A loop cysteine, followed by a proline and a histidine, marks the site on this glutaredoxin family protein from Treponema putidum. More loops and part of a helix complete the surface that faces an 86-residue minibinder. All structures and outcomes here are computed rather than measured, with each mutation's effect inferred from how a model rates the interface.

Target sequence: MKFDMDKIRIEVYTMTTCPHCPPVKAYCEDLPCSKVFFDETDPQFEERAKKLGVEWVPVVFVFSDKGERLGKYSSVEELKEAGF

Starting binder: SEEREELEKFVKEIADLIREFAKKYPPEALKSPEVIREGVEGMKEIVRKYPEIDPHRAAPVIWINLGPEEKEFFKRVLQKYQEEMG

Modelled complex:
């Protein structure tokens, strides 16, 4: 794997209305890394999405343990290509 | 880029549509099946103009440009649109 799973954190952004989101959520749930899931029912969704520049769901952001953004992926295929 | 410009135009058109409904109808009417269907038809017309943009994927950027009541109506329209289109 290209990433040390013990040293990264992923944030998964979805919307409940999006039929493309469940496969990505399911895939990320099984990954052996720290992870958090956000959708529009979370009162902090808008602030977080604006800060990260979310223009498209689903999207997965990968952060280092220092908070550096290491990657941005929008499908299971992209995650697999990145080494997840 | 041309793809980003097209997305920005799409977002503006959908947001403007939603805002027009919120100006025209009182909040309780925005919950009615008839008004929601009007919204879906308006959204279908816009989506036809942008065949490479999936409204379900682009929804968050539209969402963040709307006020609270507009957000609720947009979600109802999107949910109804998804039920009809798959």
């Amino acid at each position: 794997m290209k990433f040390d799973m013990d040293k990264i954190r992923i944030e998964v952004y979805t919307m409940t209305t999006c039929p493309h989101c469940p496969p990505v959520k399911a895939y990320c749930e099984d990954l052996p890394c720290s992870k958090v899931f956000f959708d529009e029912t979370d009162p902090q969704f808008e602030e977080r999405a604006k800060k990260l520049g979310v223009e498209w769901v689903p999207v997965v952001f990968v952060f280092s343990d220092k908070g550096e953004r290491l990657g941005k992926y929008s499908s299971v295929e992209e995650l697999k290509e990145a080494g997840f | 880029s041309e793809e980003r410009e097209e997305l920005e135009k799409f977002v503006k058109e959908i947001a403007d549509l939603i805002r027009e409904f919120a100006k025209k109808y009182p909040p309780e009417a925005l919950k009615s099946p008839e008004v929601i269907r009007e919204g879906v038809e308006g959204m279908k017309e816009i989506v036809r103009k942008y065949p490479e943009i999936d409204p379900h994927r682009a929804a968050p950027v539209i969402w963040i440009n709307l006020g609270p009541e507009e957000k609720e109506f947009f979600k109802r329209v999107l949910q109804k649109y998804q039920e009809e289109m798959g």

Every mutation is in the binder. Each mutant is built on, and compared with, the current lead, which is the best design up to that point.

## Mutant 1: position 56

What does phenylalanine in place of His56, in the binder's fourth helix, do?

Prediction: The mutant is more likely to bind, by the model. Histidine hydrogen-bonds to the backbone of target Thr17 and touches target Pro19. Phenylalanine gives up that bond but rests against both target Cys18 and Pro19, a nonpolar patch that probably suits a nonpolar ring. This becomes the current lead.

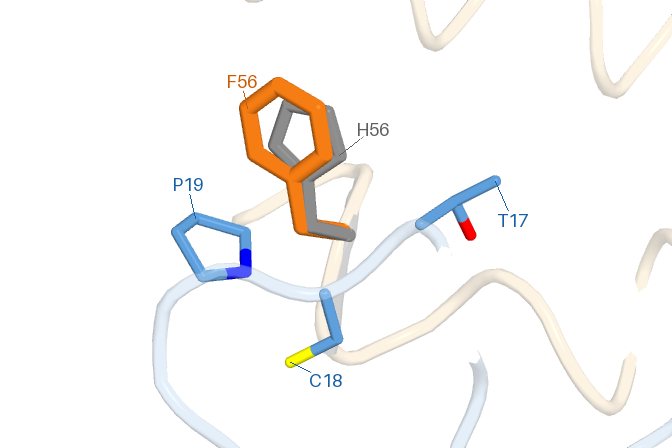
Phenylalanine in place of His56 near target Thr17, Cys18 and Pro19, with the old side chain gray, the new one orange and target residues blue. Here and below, any dashes link polar atoms that lie close in one sampled model; the text goes by what most predictions agree on, which may be fewer bonds.

## Mutant 2: positions 63 and 64

How does helix 4 take leucine in place of Trp63 and glutamate in place of Ile64?

Prediction: The modelled interaction gets much weaker, and no reliable complex emerges. In the lead, Trp63 covers target Met15 and Glu40, while Ile64 meets target Glu46 and Lys50. Leucine offers less surface, and glutamate could repel target Glu46, but the two effects cannot be separated.

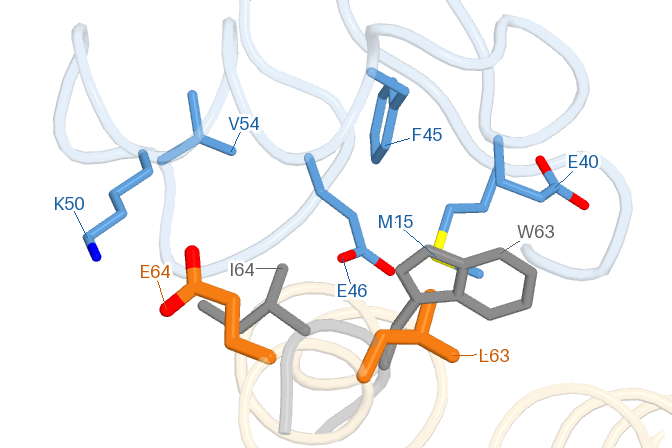
Leucine in place of Trp63 and glutamate in place of Ile64, with target Met15, Glu40, Glu46 and Lys50.

## Mutant 3: positions 58 and 61

What follows from lysine in place of Ala58 and leucine in place of Val61, both in helix 4?

Prediction: This mutant is predicted to bind much more tightly. Leucine lies against target Glu55, as valine does. Alanine only grazes that glutamate, and lysine grazes it and target Trp56. Such small differences do not explain the gain, though a nearby positive charge or a better fit may contribute. Both mutations join the current lead.

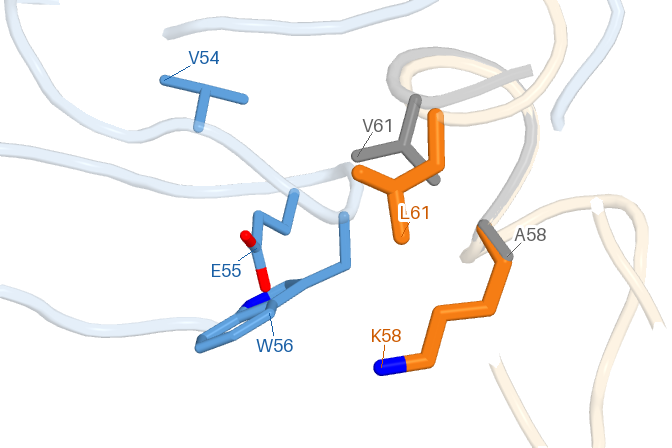
Lysine in place of Ala58 and leucine in place of Val61, beside target Val54, Glu55 and Trp56.

## Mutant 4: positions 57 and 75

What happens with glutamine in place of both Arg57 in helix 4 and Lys75 in helix 5?

Prediction: The modelled interaction stays about the same, so the lead stands. Gln57 trades arginine's hydrogen bond and packing with target His20 for contact with target Trp56, keeping the backbone bond to target Val57. Gln75 replaces a salt bridge to target Glu40 with hydrogen bonds to it and target Thr17. Binder Ala59 loses target Met15. The gains may offset the losses.

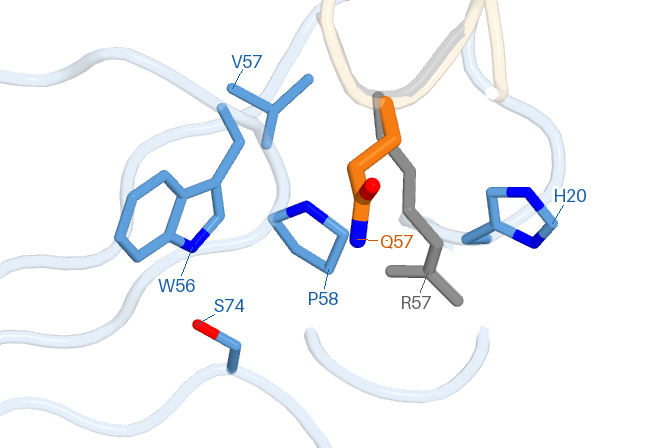
Glutamine in place of Arg57, near target His20, Trp56 and Val57.

## Mutant 5: positions 4 and 56

How does the binder fare with tyrosine in place of Arg4, in helix 1, and tryptophan in place of Phe56?

Prediction: By the model, it is far less likely to bind, and its placement is uncertain. Tyrosine cannot reproduce arginine's salt bridge to target Glu55, and tryptophan may be too large beside target Cys18 and Pro19. Either could be responsible.

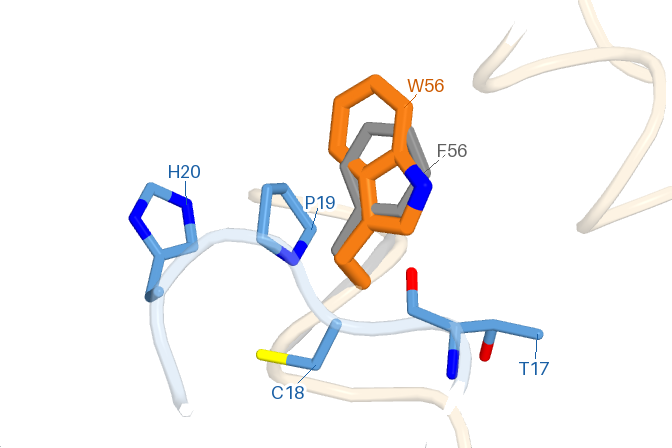
Tryptophan in place of Phe56, near target Cys18, Pro19 and His20.

## Mutant 6: positions 4 and 57

What about lysine in place of Arg4 and alanine in place of Arg57?

Prediction: The mutant is predicted to bind more weakly. Lysine keeps the charge but makes no lasting contact, so the salt bridge to target Glu55 goes. Alanine retains the backbone bond to target Val57 but loses target His20. Mutant 4 tolerates losing His20, though with new contacts that are absent here.

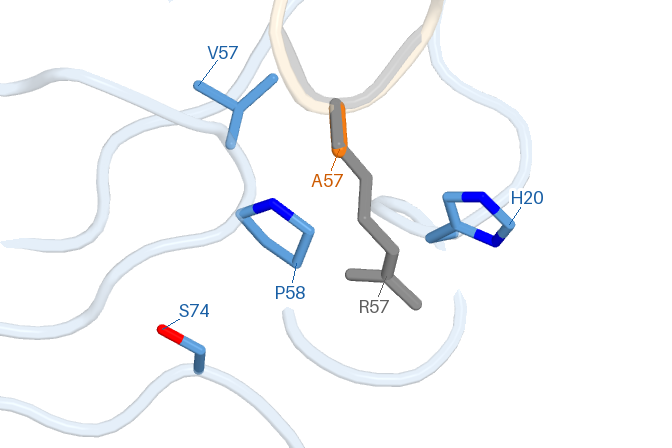
Alanine in place of Arg57, near target His20, Val57 and Pro58.

## Mutant 7: position 60

What is the effect of histidine in place of Pro60, in helix 4?

Prediction: The modelled interaction becomes much weaker. Proline nestles against target Met15, Trp56 and Val57. Histidine also reaches target Phe45, Val54 and Glu55, hydrogen-bonding to the Val54 backbone. Binder Lys58 gains a bond to the backbone of target Glu55, while binder Leu61 loses contact with that residue. Despite the extra contacts, this largely nonpolar pocket seems to prefer compact proline.

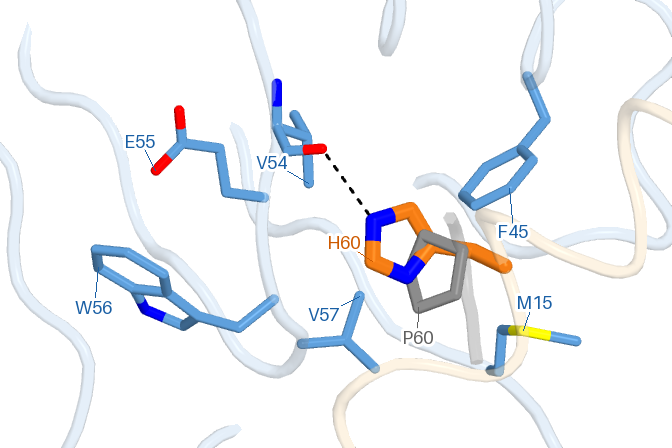
Histidine in place of Pro60, among target Met15, Phe45, Val54, Trp56 and Val57.

## Mutant 8: position 63

Does phenylalanine in place of Trp63 make a difference?

Prediction: The mutant is about as likely to bind, by the model. Both rings lie against target Met15 and Glu40, which suggests that tryptophan's extra bulk and ring nitrogen are dispensable. The lead keeps Trp63.

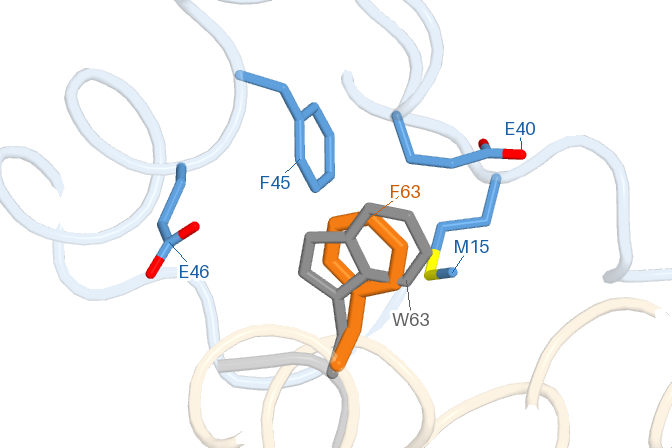
Phenylalanine in place of Trp63, beside target Met15 and Glu40.

## Mutant 9: positions 57 and 71

What comes of threonine in place of Arg57 and valine in place of Lys71, in helix 5?

Prediction: Binding is predicted to be far weaker, with no dependable arrangement of the two proteins. The mutations remove the side chain that hydrogen-bonds to target His20 and the one that forms a salt bridge with target Glu46. Both replacements also branch next to the backbone, which helices tend to disfavor. Their separate contributions are unknown.

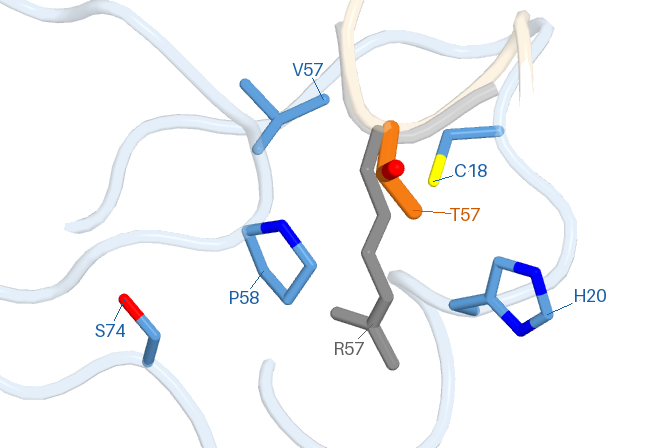
Threonine in place of Arg57, near target Cys18, His20 and Val57.

## Mutant 10: positions 57 and 60

How do proline in place of Arg57 and valine in place of Pro60 work together?

Prediction: The modelled interaction gets weaker. Pro57 still touches target His20 and keeps the backbone bond to target Val57, but cannot hydrogen-bond to the histidine. Val60 adds target Phe45, Val54 and Glu55 to proline's contacts. Meanwhile binder Ala59 loses target Met15 and binder Lys75 loses target Thr17, hinting that the pair shifts how the binder sits.

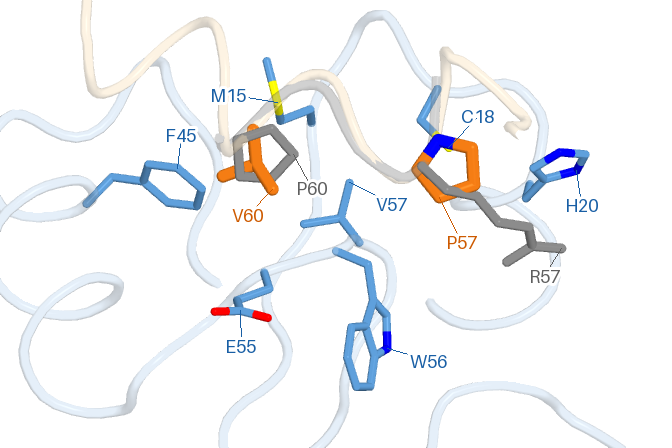
Proline in place of Arg57 and valine in place of Pro60, with target Met15, His20, Trp56 and Val57.

## Mutant 11: position 56

What does methionine in place of Phe56 change?

Prediction: The mutant is predicted to bind about as tightly. Methionine keeps target Pro19 and exchanges target Cys18 for Thr17, while binder Lys75 moves off that threonine. A flexible nonpolar chain can apparently stand in for the ring. Phe56 stays in the lead.

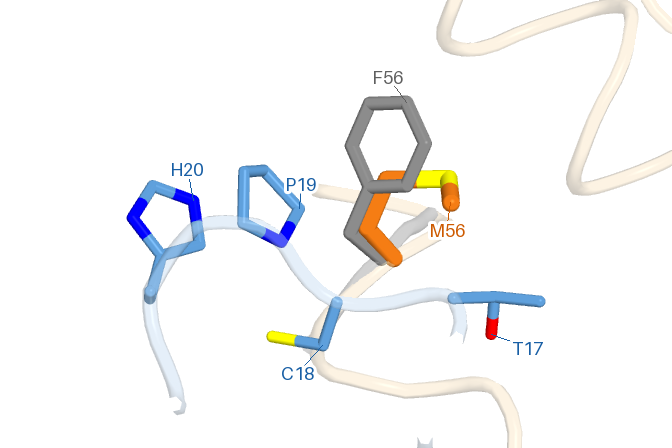
Methionine in place of Phe56, near target Thr17, Cys18 and Pro19.

## Mutant 12: positions 56 and 61

What results from histidine in place of Phe56 and valine in place of Leu61, both the starting residues?

Prediction: The mutant is much less likely to bind, by the model. Histidine regains its bond to the backbone of target Thr17 but loses target Cys18, and valine still touches target Glu55. Mutant 1 suggests that histidine accounts for some of the drop, while valine's share is unknown. Lys58, still present, does not preserve the gains by itself.

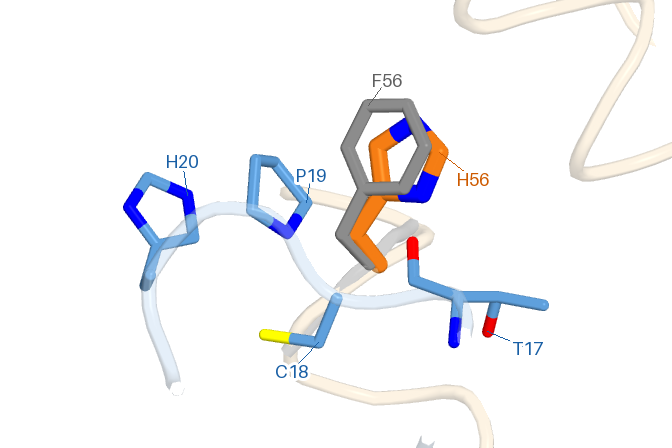
Histidine in place of Phe56, near target Thr17, Cys18 and Pro19.

## Mutant 13: position 78

How does helix 5 respond to lysine in place of Leu78?

Prediction: The modelled interaction weakens sharply. Lysine keeps leucine's contact with target Thr17 and adds a hydrogen bond to it, but binder Lys75 loses its packing and salt bridge with target Glu40. The new charge, one helical turn away, may push Lys75 aside, and burying it may cost more than the bond repays.

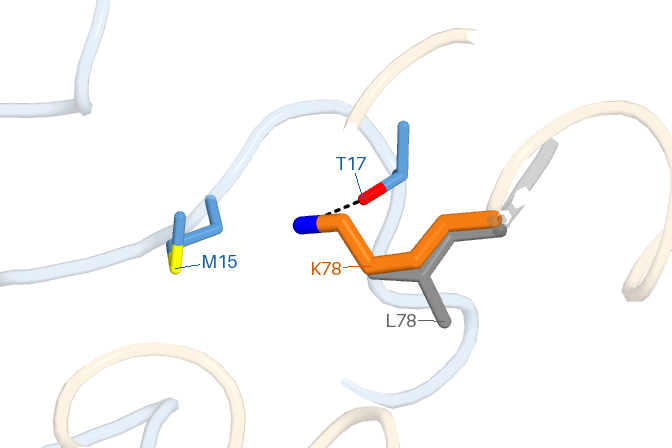
Lysine in place of Leu78, near target Met15 and Thr17.

## Mutant 14: position 57

What does tyrosine in place of Arg57 bring?

Prediction: The mutant is predicted to bind much more weakly. Tyrosine touches target His20, Val57 and Pro58 and retains the backbone bond, but lacks arginine's hydrogen bond to His20. Mutant 4 manages without that bond too, so a poor fit of the rigid ring may be the larger problem.

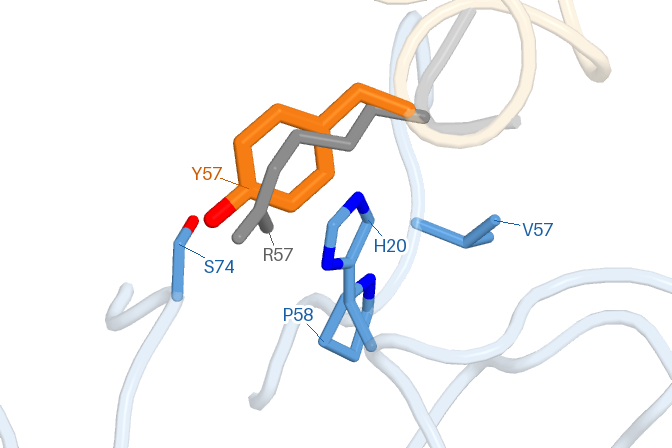
Tyrosine in place of Arg57, near target His20, Val57 and Pro58.

## Mutant 15: position 59

What is the result of threonine in place of Ala59, in helix 4?

Prediction: Binding becomes far less likely, by the model, which cannot place the binder with confidence. In the lead, alanine's methyl group rests on target Met15. There is probably too little room for a branched, partly polar side chain.

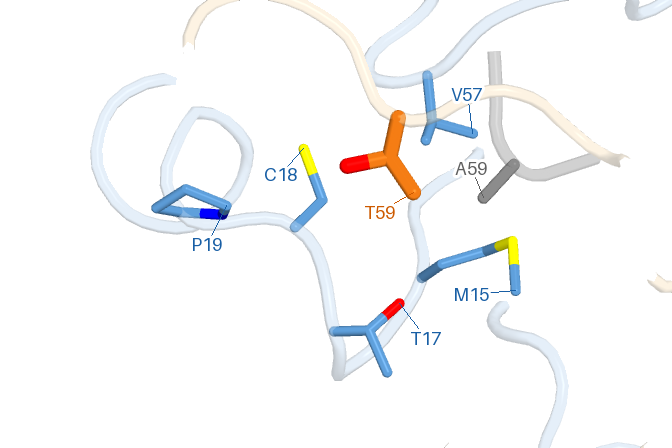
Threonine in place of Ala59, laid onto the earlier design's pose near target Met15, Cys18 and Val57.

## Mutant 16: position 71

What happens with serine in place of Lys71?

Prediction: The modelled interaction is much weaker. Short, uncharged serine has no stable contact with the target, so the salt bridge to target Glu46 disappears. Binder Lys75 also leaves target Thr17, but mutant 11 tolerates that. The lost charge pair is the likelier cause, and it may contribute in mutant 9 as well.

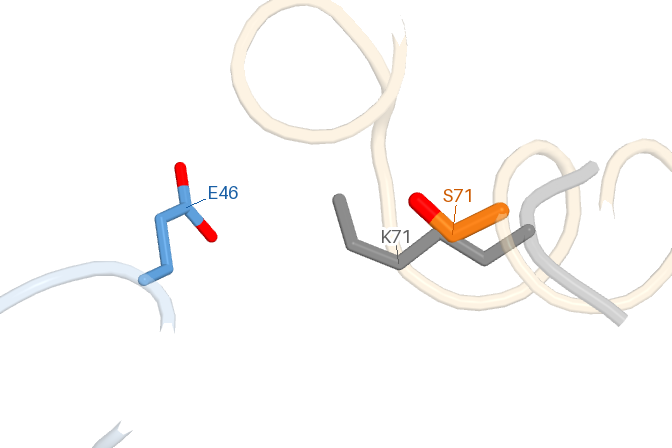
Serine in place of Lys71, with target Glu46.

## Mutant 17: position 56

How does tyrosine in place of Phe56 compare?

Prediction: The modelled interaction is essentially unchanged. Tyrosine covers target Cys18 and Pro19 just as phenylalanine does, and its hydroxyl adds no hydrogen bond to the target. The ring seems to do the work, and the lead retains Phe56.

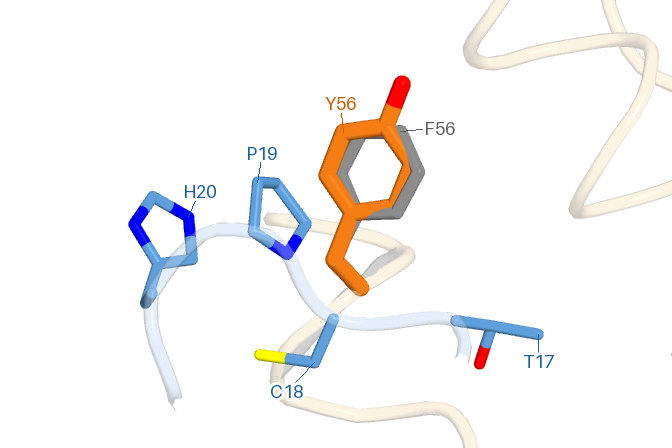
Tyrosine in place of Phe56, near target Cys18, Pro19 and His20.

## Mutant 18: position 56

What about isoleucine in place of Phe56?

Prediction: This mutant is less likely to bind, by the model. Isoleucine touches target Cys18 but misses Pro19, and binder Asp54 and Arg57 both lose their hydrogen bonds to target His20. Nonpolar character alone seems insufficient, since phenylalanine, tyrosine and methionine all reach the proline without disturbing those bonds.

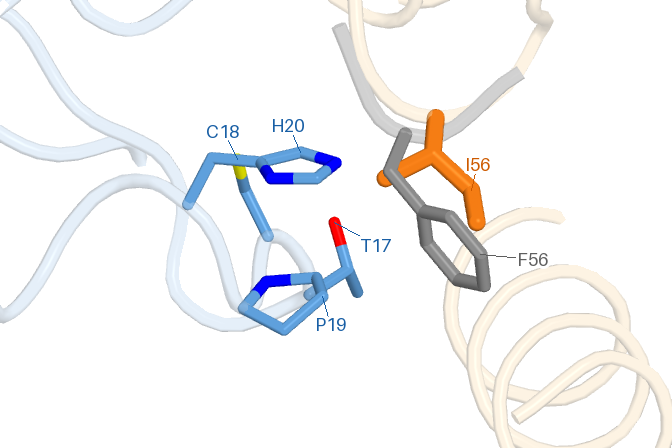
Isoleucine in place of Phe56, near target Cys18, Pro19 and His20.

## Mutant 19: position 64

What does phenylalanine in place of Ile64 do?

Prediction: The mutant is predicted to bind more tightly. In the current lead, isoleucine touches only target Glu46, whereas phenylalanine spans target Glu46, Ala49 and Lys50. The ring probably benefits from the alanine and the nonpolar stems of the two charged residues along this helix. The mutation is kept.

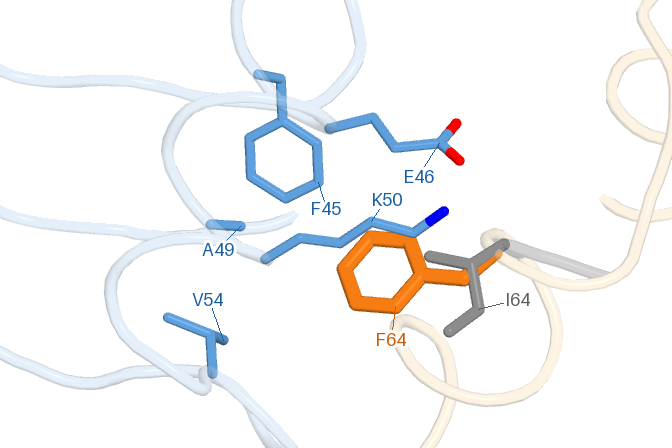
Phenylalanine in place of Ile64, beside target Glu46, Ala49 and Lys50.

## What the target wants

Mutant 19 is the best design overall, carrying Phe56, Lys58, Leu61 and Phe64. It is predicted to bind much more tightly than the starting binder, with a confidently modelled interface.

Final binder: SEEREELEKFVKEIADLIREFAKKYPPEALKSPEVIREGVEGMKEIVRKYPEIDPFRKAPLIWFNLGPEEKEFFKRVLQKYQEEMG

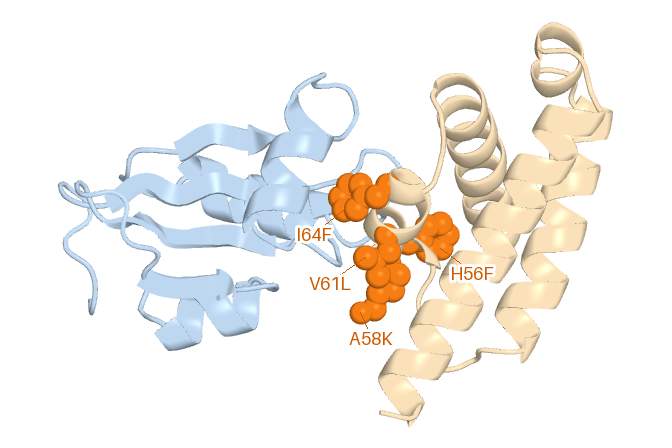
The final complex, with the target pale blue, the binder pale orange and the side chains that differ from the start as orange spheres.

The predictions favor a mostly nonpolar face on binder helix 4. Position 56 suits phenylalanine, tyrosine or methionine, reaching target Pro19. Small Ala59 and compact Pro60 fit beside target Met15, either tryptophan or phenylalanine serves at 63, and phenylalanine at 64 covers the target's helix. Lys58 and Leu61 are favored as a pair near target Glu55.

Around that face, the predictions favor Lys71 opposite target Glu46 and leucine at 78 against target Thr17. Binder Arg4 and Lys75 pair with target Glu55 and Glu40, although neither is tested alone. Binder Arg57 hydrogen-bonds to target His20 and, through its backbone, to target Val57, and glutamines at 57 and 75 together are an even trade.

By the model, the single changes to avoid are histidine or isoleucine at 56, tyrosine at 57, threonine at 59, histidine at 60, serine at 71 and lysine at 78. Several of these add a contact or hydrogen bond and still weaken predicted binding, so a side chain's fit appears to matter more than how much it touches.